Designing a minibinder against D,D-heptose 1,7-bisphosphate phosphatase

Target sequence: MERAVFLDRDGVINEEVNYLSNVNDFKFIKNSIEALKLLSKTEFKIIIITNQSGINRGFFTMEDLNKIHEYMLNKFKSEGIRVDKIYVCPHRPDENCSCRKPQIGMLIEASKEFNIDLSKSYFIGDKTVDIKTGKNANCKTILVKTGYGGSDNTYDVTPDFIVNDLLEAAKLIIERQ

Starting binder, 74 residues: MELLAEFGGNPRIRERIFRIELPDGPGYVVEFTLFDDSGRVLEVVRFLADADDERAAARIADDEFLRLLERLSQ

The two are predicted to dock like this:
Amino acid sequence: MERAVFLDRDGVINEEVNYLSNVNDFKFIKNSIEALKLLSKTEFKIIIITNQSGINRGFFTMEDLNKIHEYMLNKFKSEGIRVDKIYVCPHRPDENCSCRKPQIGMLIEASKEFNIDLSKSYFIGDKTVDIKTGKNANCKTILVKTGYGGSDNTYDVTPDFIVNDLLEAAKLIIERQ
Amino acid sequence: MELLAEFGGNPRIRERIFRIELPDGPGYVVEFTLFDDSGRVLEVVRFLADADDERAAARIADDEFLRLLERLSQ
């Protein structure tokens, strides 16, 4: 079975701007490119897991989001970065879906698509919602201090690791193989 | 107050977001109505969001919805 590094997009890869809908507002967090280059050299599947309720709230469209992801993926390609998949949940919390974090529907889908052992995988996020998601899926959890740094305070959860940014998370994962 | 959004896809929690006029510009009120299993109102939670626009208020509402849902699951 494969192993994965699951990561949030906003506050982990790019600066958090709440409902990012325009490419001109997309800015990579310092060290995120270097971190993803390191992870790309491993055998881990690199999978982005993102909640985007702005779509179903009507603030922007899936087409707007696709343009942002095209920009991001073009930068990744130019840097030699491998991202194996991006999973998006467009739902508001009230829609009773199975995919919106802290539910694990997107991780289950990724596990089936890529034959992933979730218990040998990592979930990296900047919010307590992300840590709750990783714990619900029985992943190892890493909180980064970029973005929200856990300050969303939605859940009372303890990450397995706390690091300053995605680069430190990548180094930690590589060292523990 | 102007109603900007109303969502009730979950039968236990109705979300509303209002714009109000404050001395220094628009403000945003987030309101949740909590229901019991029979549809009777248990509680109304209402607060002025620390938000400069509707999108910021909606982000706060997303997080608060999850907290309230966790509370109701007890």

The site is made mostly of target loops. It mixes aromatic residues (Y19, F59, Y148) with charged ones (R57, D94, R100). The binder meets it with a helix, the loop around its G9 and N10, and nearby strand residues. All structures and outcomes here are computer predictions, not measurements. Each mutant carries edits to the binder and is compared with the parent sequence, the best design up to that point.

Mutant 1. What D63->R + F65->W produces is far weaker predicted binding. In the parent sequence, D63 only grazes target D152 and T154, while F65 rests against target P93 and D94. The mutant cannot be placed reliably, so its contacts are unknown. The larger ring or the reversed charge could be responsible.

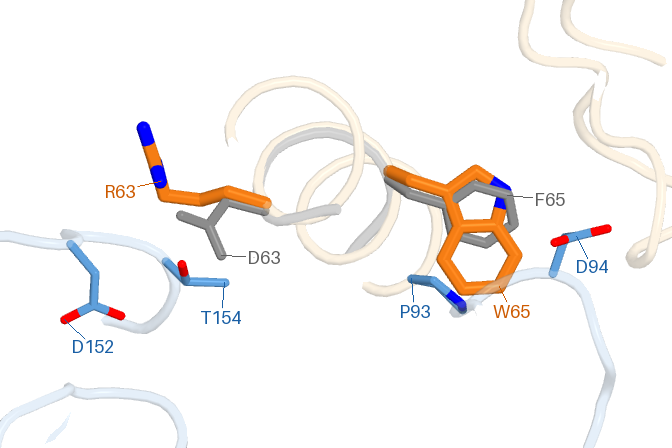
D63->R + F65->W overlaid on the parent's pose near target P93, D94, D152 and T154, with old side chains gray, new ones orange and target residues blue. In every panel, a dashed line is a polar contact in that particular model; the text counts only contacts that most of the models share.

Mutant 2. Next is E15->Q + E54->M + R55->L. Predicted call: greatly reduces binding. Binder E15 forms a salt bridge with target R57, E54 touches target F59, and R55 hydrogen-bonds to target S21 and the F59 backbone. No dependable complex emerges. The edits remove three charges at once, and their effects cannot be separated.

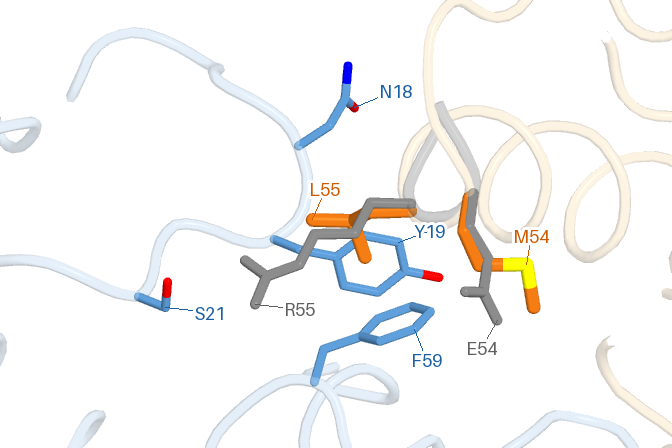
E54->M + R55->L overlaid on the parent's pose near target N18, Y19, S21 and F59.

Mutant 3. Predicted binding, given I17->W + A58->Y, drops sharply. Binder I17 just reaches target R57, but A58 nestles among target Y19, R57 and F59. The mutant's placement is uncertain. A tyrosine may simply not fit in the space a methyl group fills, though the tryptophan could also contribute.

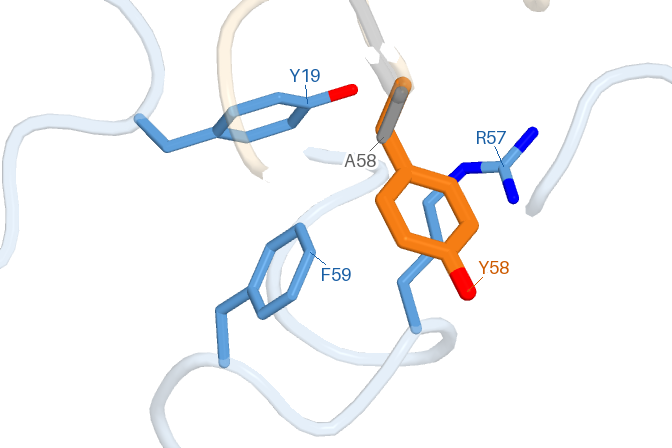
A58->Y with target Y19, R57 and F59.

Mutant 4. What R55->F + R59->F produces is tighter predicted binding. Binder F55 still lies against target Y19 and F59 but gives up the arginine's hydrogen bonds. Binder F59 keeps target N18 and loses Y148. The binder repositions: its D63 pairs with target R100, while its N10 loses a backbone hydrogen bond to target D94. Shedding positive charge may suit a site rich in arginine and lysine. This becomes the parent sequence.

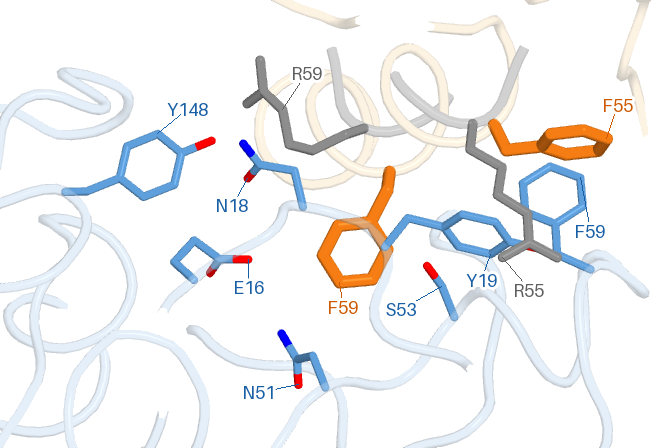
R55->F + R59->F with target N18, Y19, F59 and Y148.

Mutant 5. Now consider F55->Y + A58->Y. Predicted call: greatly reduces binding. In the parent sequence, F55 touches target Y19 and F59, and A58 touches target R57 and F59. The mutant finds no trustworthy position. A58->Y recurs from mutant 3, which strengthens the suspicion of crowding without proving it.

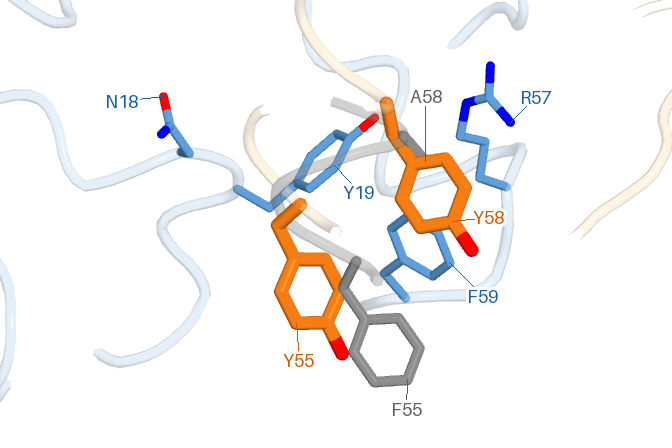
F55->Y + A58->Y with target N18, Y19, R57 and F59.

Mutant 6. Modelled binding, given G9->A + A56->Y, falls steeply. Binder G9 makes a backbone hydrogen bond to target D94, and A56 merely brushes target N18 and Y19. No reliable complex is available to inspect. Glycine allows backbone angles that alanine disfavors, so the loop may be strained, or the tyrosine may be too bulky.

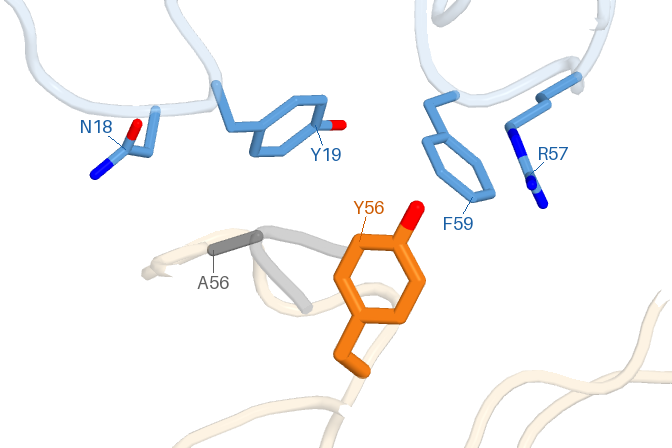
A56->Y overlaid on the parent's pose near target N18, Y19, R57 and F59.

Mutant 7. What F7->M + E64->H produces is weaker predicted binding. Binder M7 trades the phenylalanine's contact with target F59 for target R57, R92, P93 and D94. Position 64 stays peripheral, near target T154, and binder L69 loses touch with target P93 and D94. Touching more residues at one position does not guarantee a better interface.

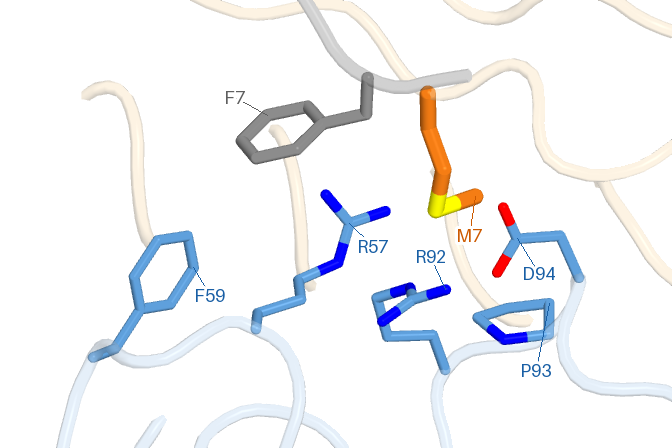
F7->M with target R57, F59, R92, P93 and D94.

Mutant 8. Here the edits are F7->Y + L66->D. Predicted call: greatly enhances binding. Binder L66 only leans on target R100, whereas D66 forms a salt bridge with it, replacing the one from binder D63. Binder Y7 moves from target F59 to R92 and D94. As the binder resettles, its N10 regains the backbone bond to target D94, and its G9 and N10 hydrogen-bond to target N96. Both the charge pairing and the better-anchored loop plausibly help. This is the new parent sequence.

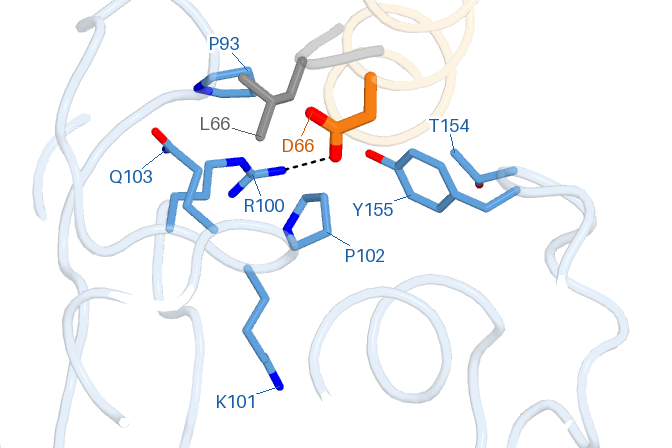
L66->D with target P93, R100, P102 and T154.

Mutant 9. Expected binding, given E54->M + D66->N, drops a long way. Binder M54 touches target F59 just as the glutamate does. Binder N66 touches target P93 and hydrogen-bonds to R100, but the salt bridge is gone, as are the loop's hydrogen bonds to target N96. Asparagine is nearly aspartate's shape, which suggests that charge matters at 66, although position 54 loses a charge too.

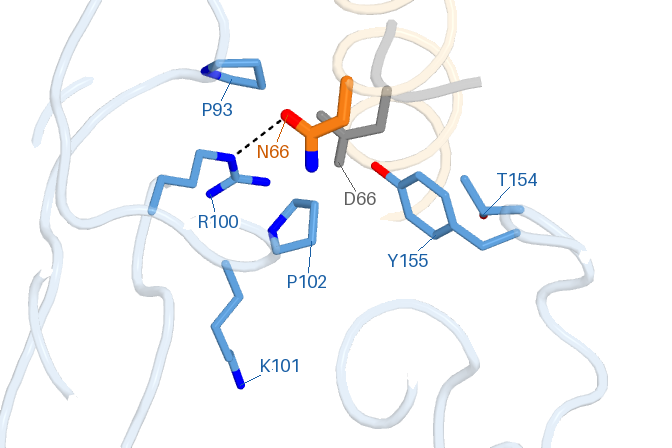
D66->N with target P93, R100, P102 and T154.

Mutant 10. What N10->R + F65->H produces is essentially unaltered predicted binding. Binder H65 keeps the ring contact with target P93 and D94. Binder R10 makes no lasting contact, and G9 lets go of target D94 and N96, but binder G8 takes up a backbone bond to D94. Such rearrangements may offset each other. The parent sequence stays.

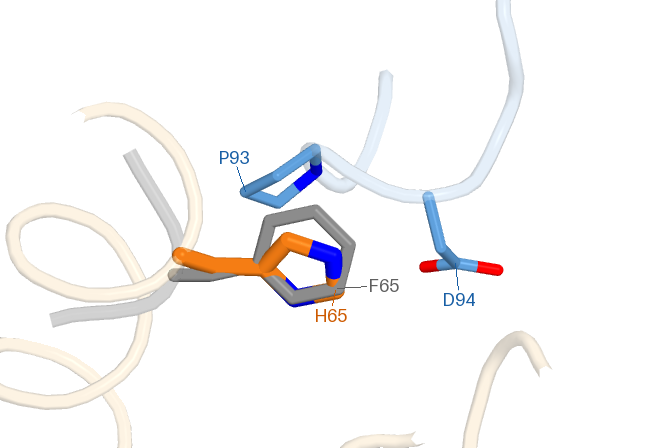
F65->H with target P93 and D94.

Mutant 11. Take E54->I + D62->M + D63->Y. Predicted call: greatly reduces binding. In the parent sequence, D62 hydrogen-bonds to target Y19 and S53 and pairs with R57. Binder D63 now pairs with target K127, and E54 touches target F59. The mutant has no credible placement, and none of its new side chains can supply a salt bridge.

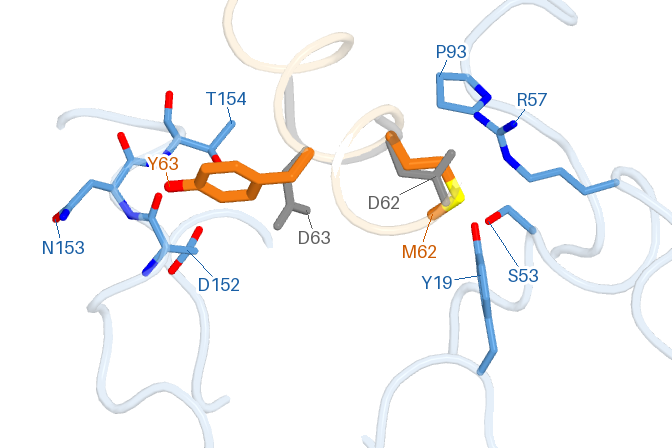
D62->M + D63->Y overlaid on the parent's pose near target Y19, S53, R57 and T154.

Mutant 12. Computed binding, given F55->T + D62->Y, drops heavily. Threonine removes the ring that meets target F59, and tyrosine puts a large neutral group where aspartate engages target Y19, S53 and R57. The complex is again too uncertain to read. Together with mutant 11, this points to binder D62 as an anchor, though it is never edited alone.

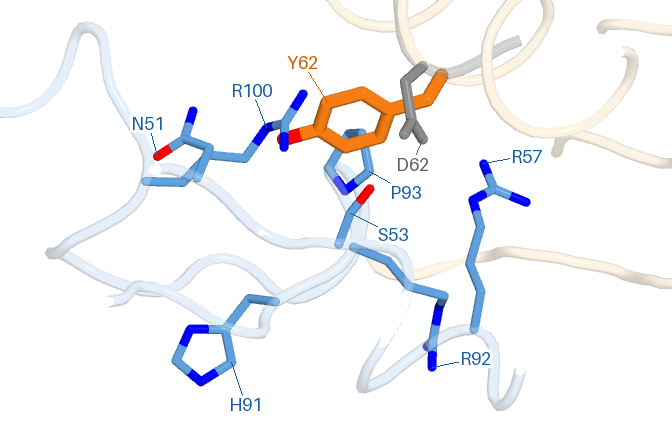
D62->Y overlaid on the parent's pose near target S53, R57, P93 and R100.

Mutant 13. What N10->D + F55->R + R67->K produces is tighter predicted binding. Binder D10 keeps the backbone bond to target D94 and touches N96 without hydrogen-bonding to it. The restored R55 still meets target F59 and regains its hydrogen bond to S21. Binder K67 rests on target T154, giving up the arginine's bond to the D152 backbone. These mixed changes do not clearly explain the gain, but they suggest that mutant 4 does not depend on a ring at 55. All three edits enter the parent sequence.

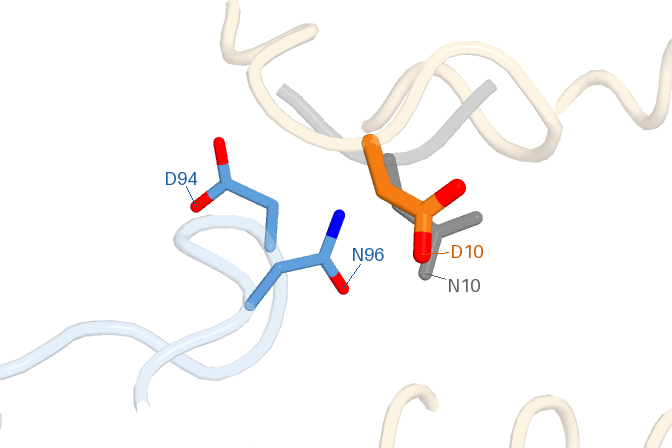
N10->D with target D94 and N96.

Mutant 14. Next comes Y7->H + D10->N + F59->R. Predicted call: reduces binding. Binder H7 adds a hydrogen bond to target R92, and N10 keeps the backbone bond to target D94. Like the phenylalanine, binder R59 touches target N18, Y19 and Y148, and it adds hydrogen bonds. However, its positive charge sits close to target K127, whose salt bridge with binder D63 disappears. Repulsion may outweigh the new bonds, which would also fit mutant 4.

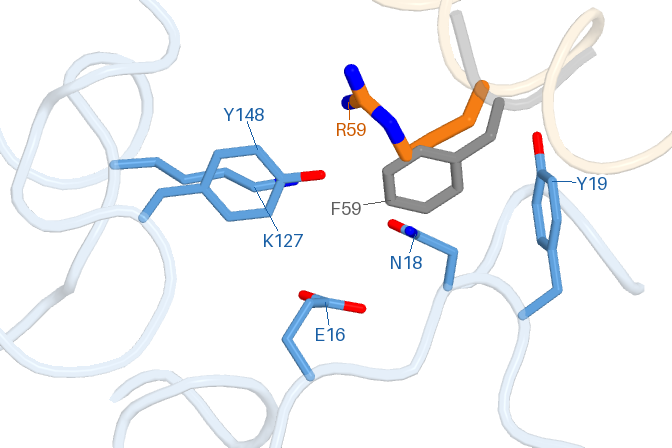
F59->R with target N18, Y19, K127 and Y148.

Mutant 15. Predicted binding, given K67->N + E70->L, drops. The shorter N67 hardly reaches target T154. Binder L70 keeps the glutamate's contact with target Y155 but cannot form its salt bridge with K132. Either loss could explain the result, and the parent sequence stays.

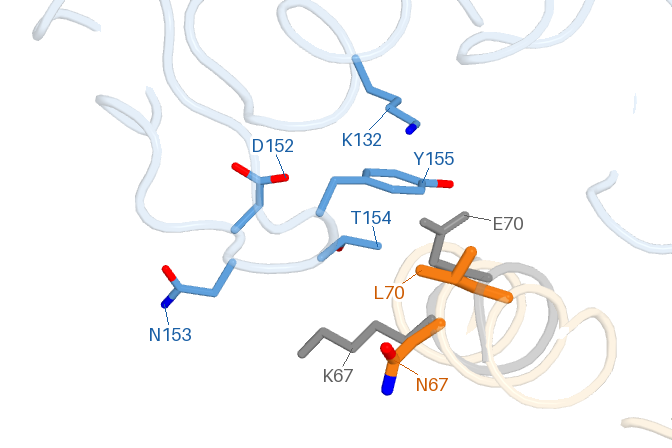
K67->N + E70->L with target K132, T154 and Y155.

The best design overall is mutant 13, predicted to bind far better than the start, with a confidently modelled interface. Its net edits are F7->Y + N10->D + R59->F + L66->D + R67->K.

Final binder: MELLAEYGGDPRIRERIFRIELPDGPGYVVEFTLFDDSGRVLEVVRFLADADDERAAAFIADDEFDKLLERLSQ

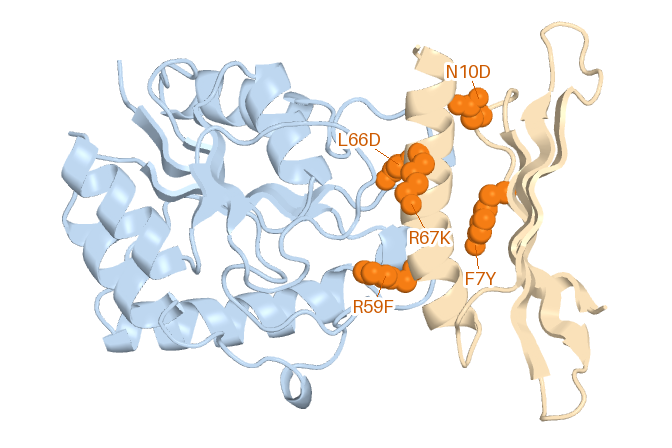
The whole final complex, with the target pale blue, the binder pale orange and side chains that differ from the start as orange spheres.

What does this target want? Every mutant combines edits, so single-position lessons are inferences. The predictions chiefly favor acidic binder residues facing the target's positive charges: D62 and E15 at R57, D66 at R100, D63 at K127 and E70 at K132.

Around these, they favor a small residue at binder position 58, a neutral ring at 59 against target N18, Y19 and Y148, and tyrosine at 7 beside target R92. Binder R55 suits target S21 and F59, and a long side chain at 67 reaches target T154. At 65, phenylalanine or histidine fits against target P93 and D94. The binder loop around G9 should offer backbone hydrogen bonds to target D94.

The predictions argue against neutralizing the acidic positions, especially 62 and 66, against bulky residues at 58 and possibly 56 and 65, and against placing positive charge beside target K127.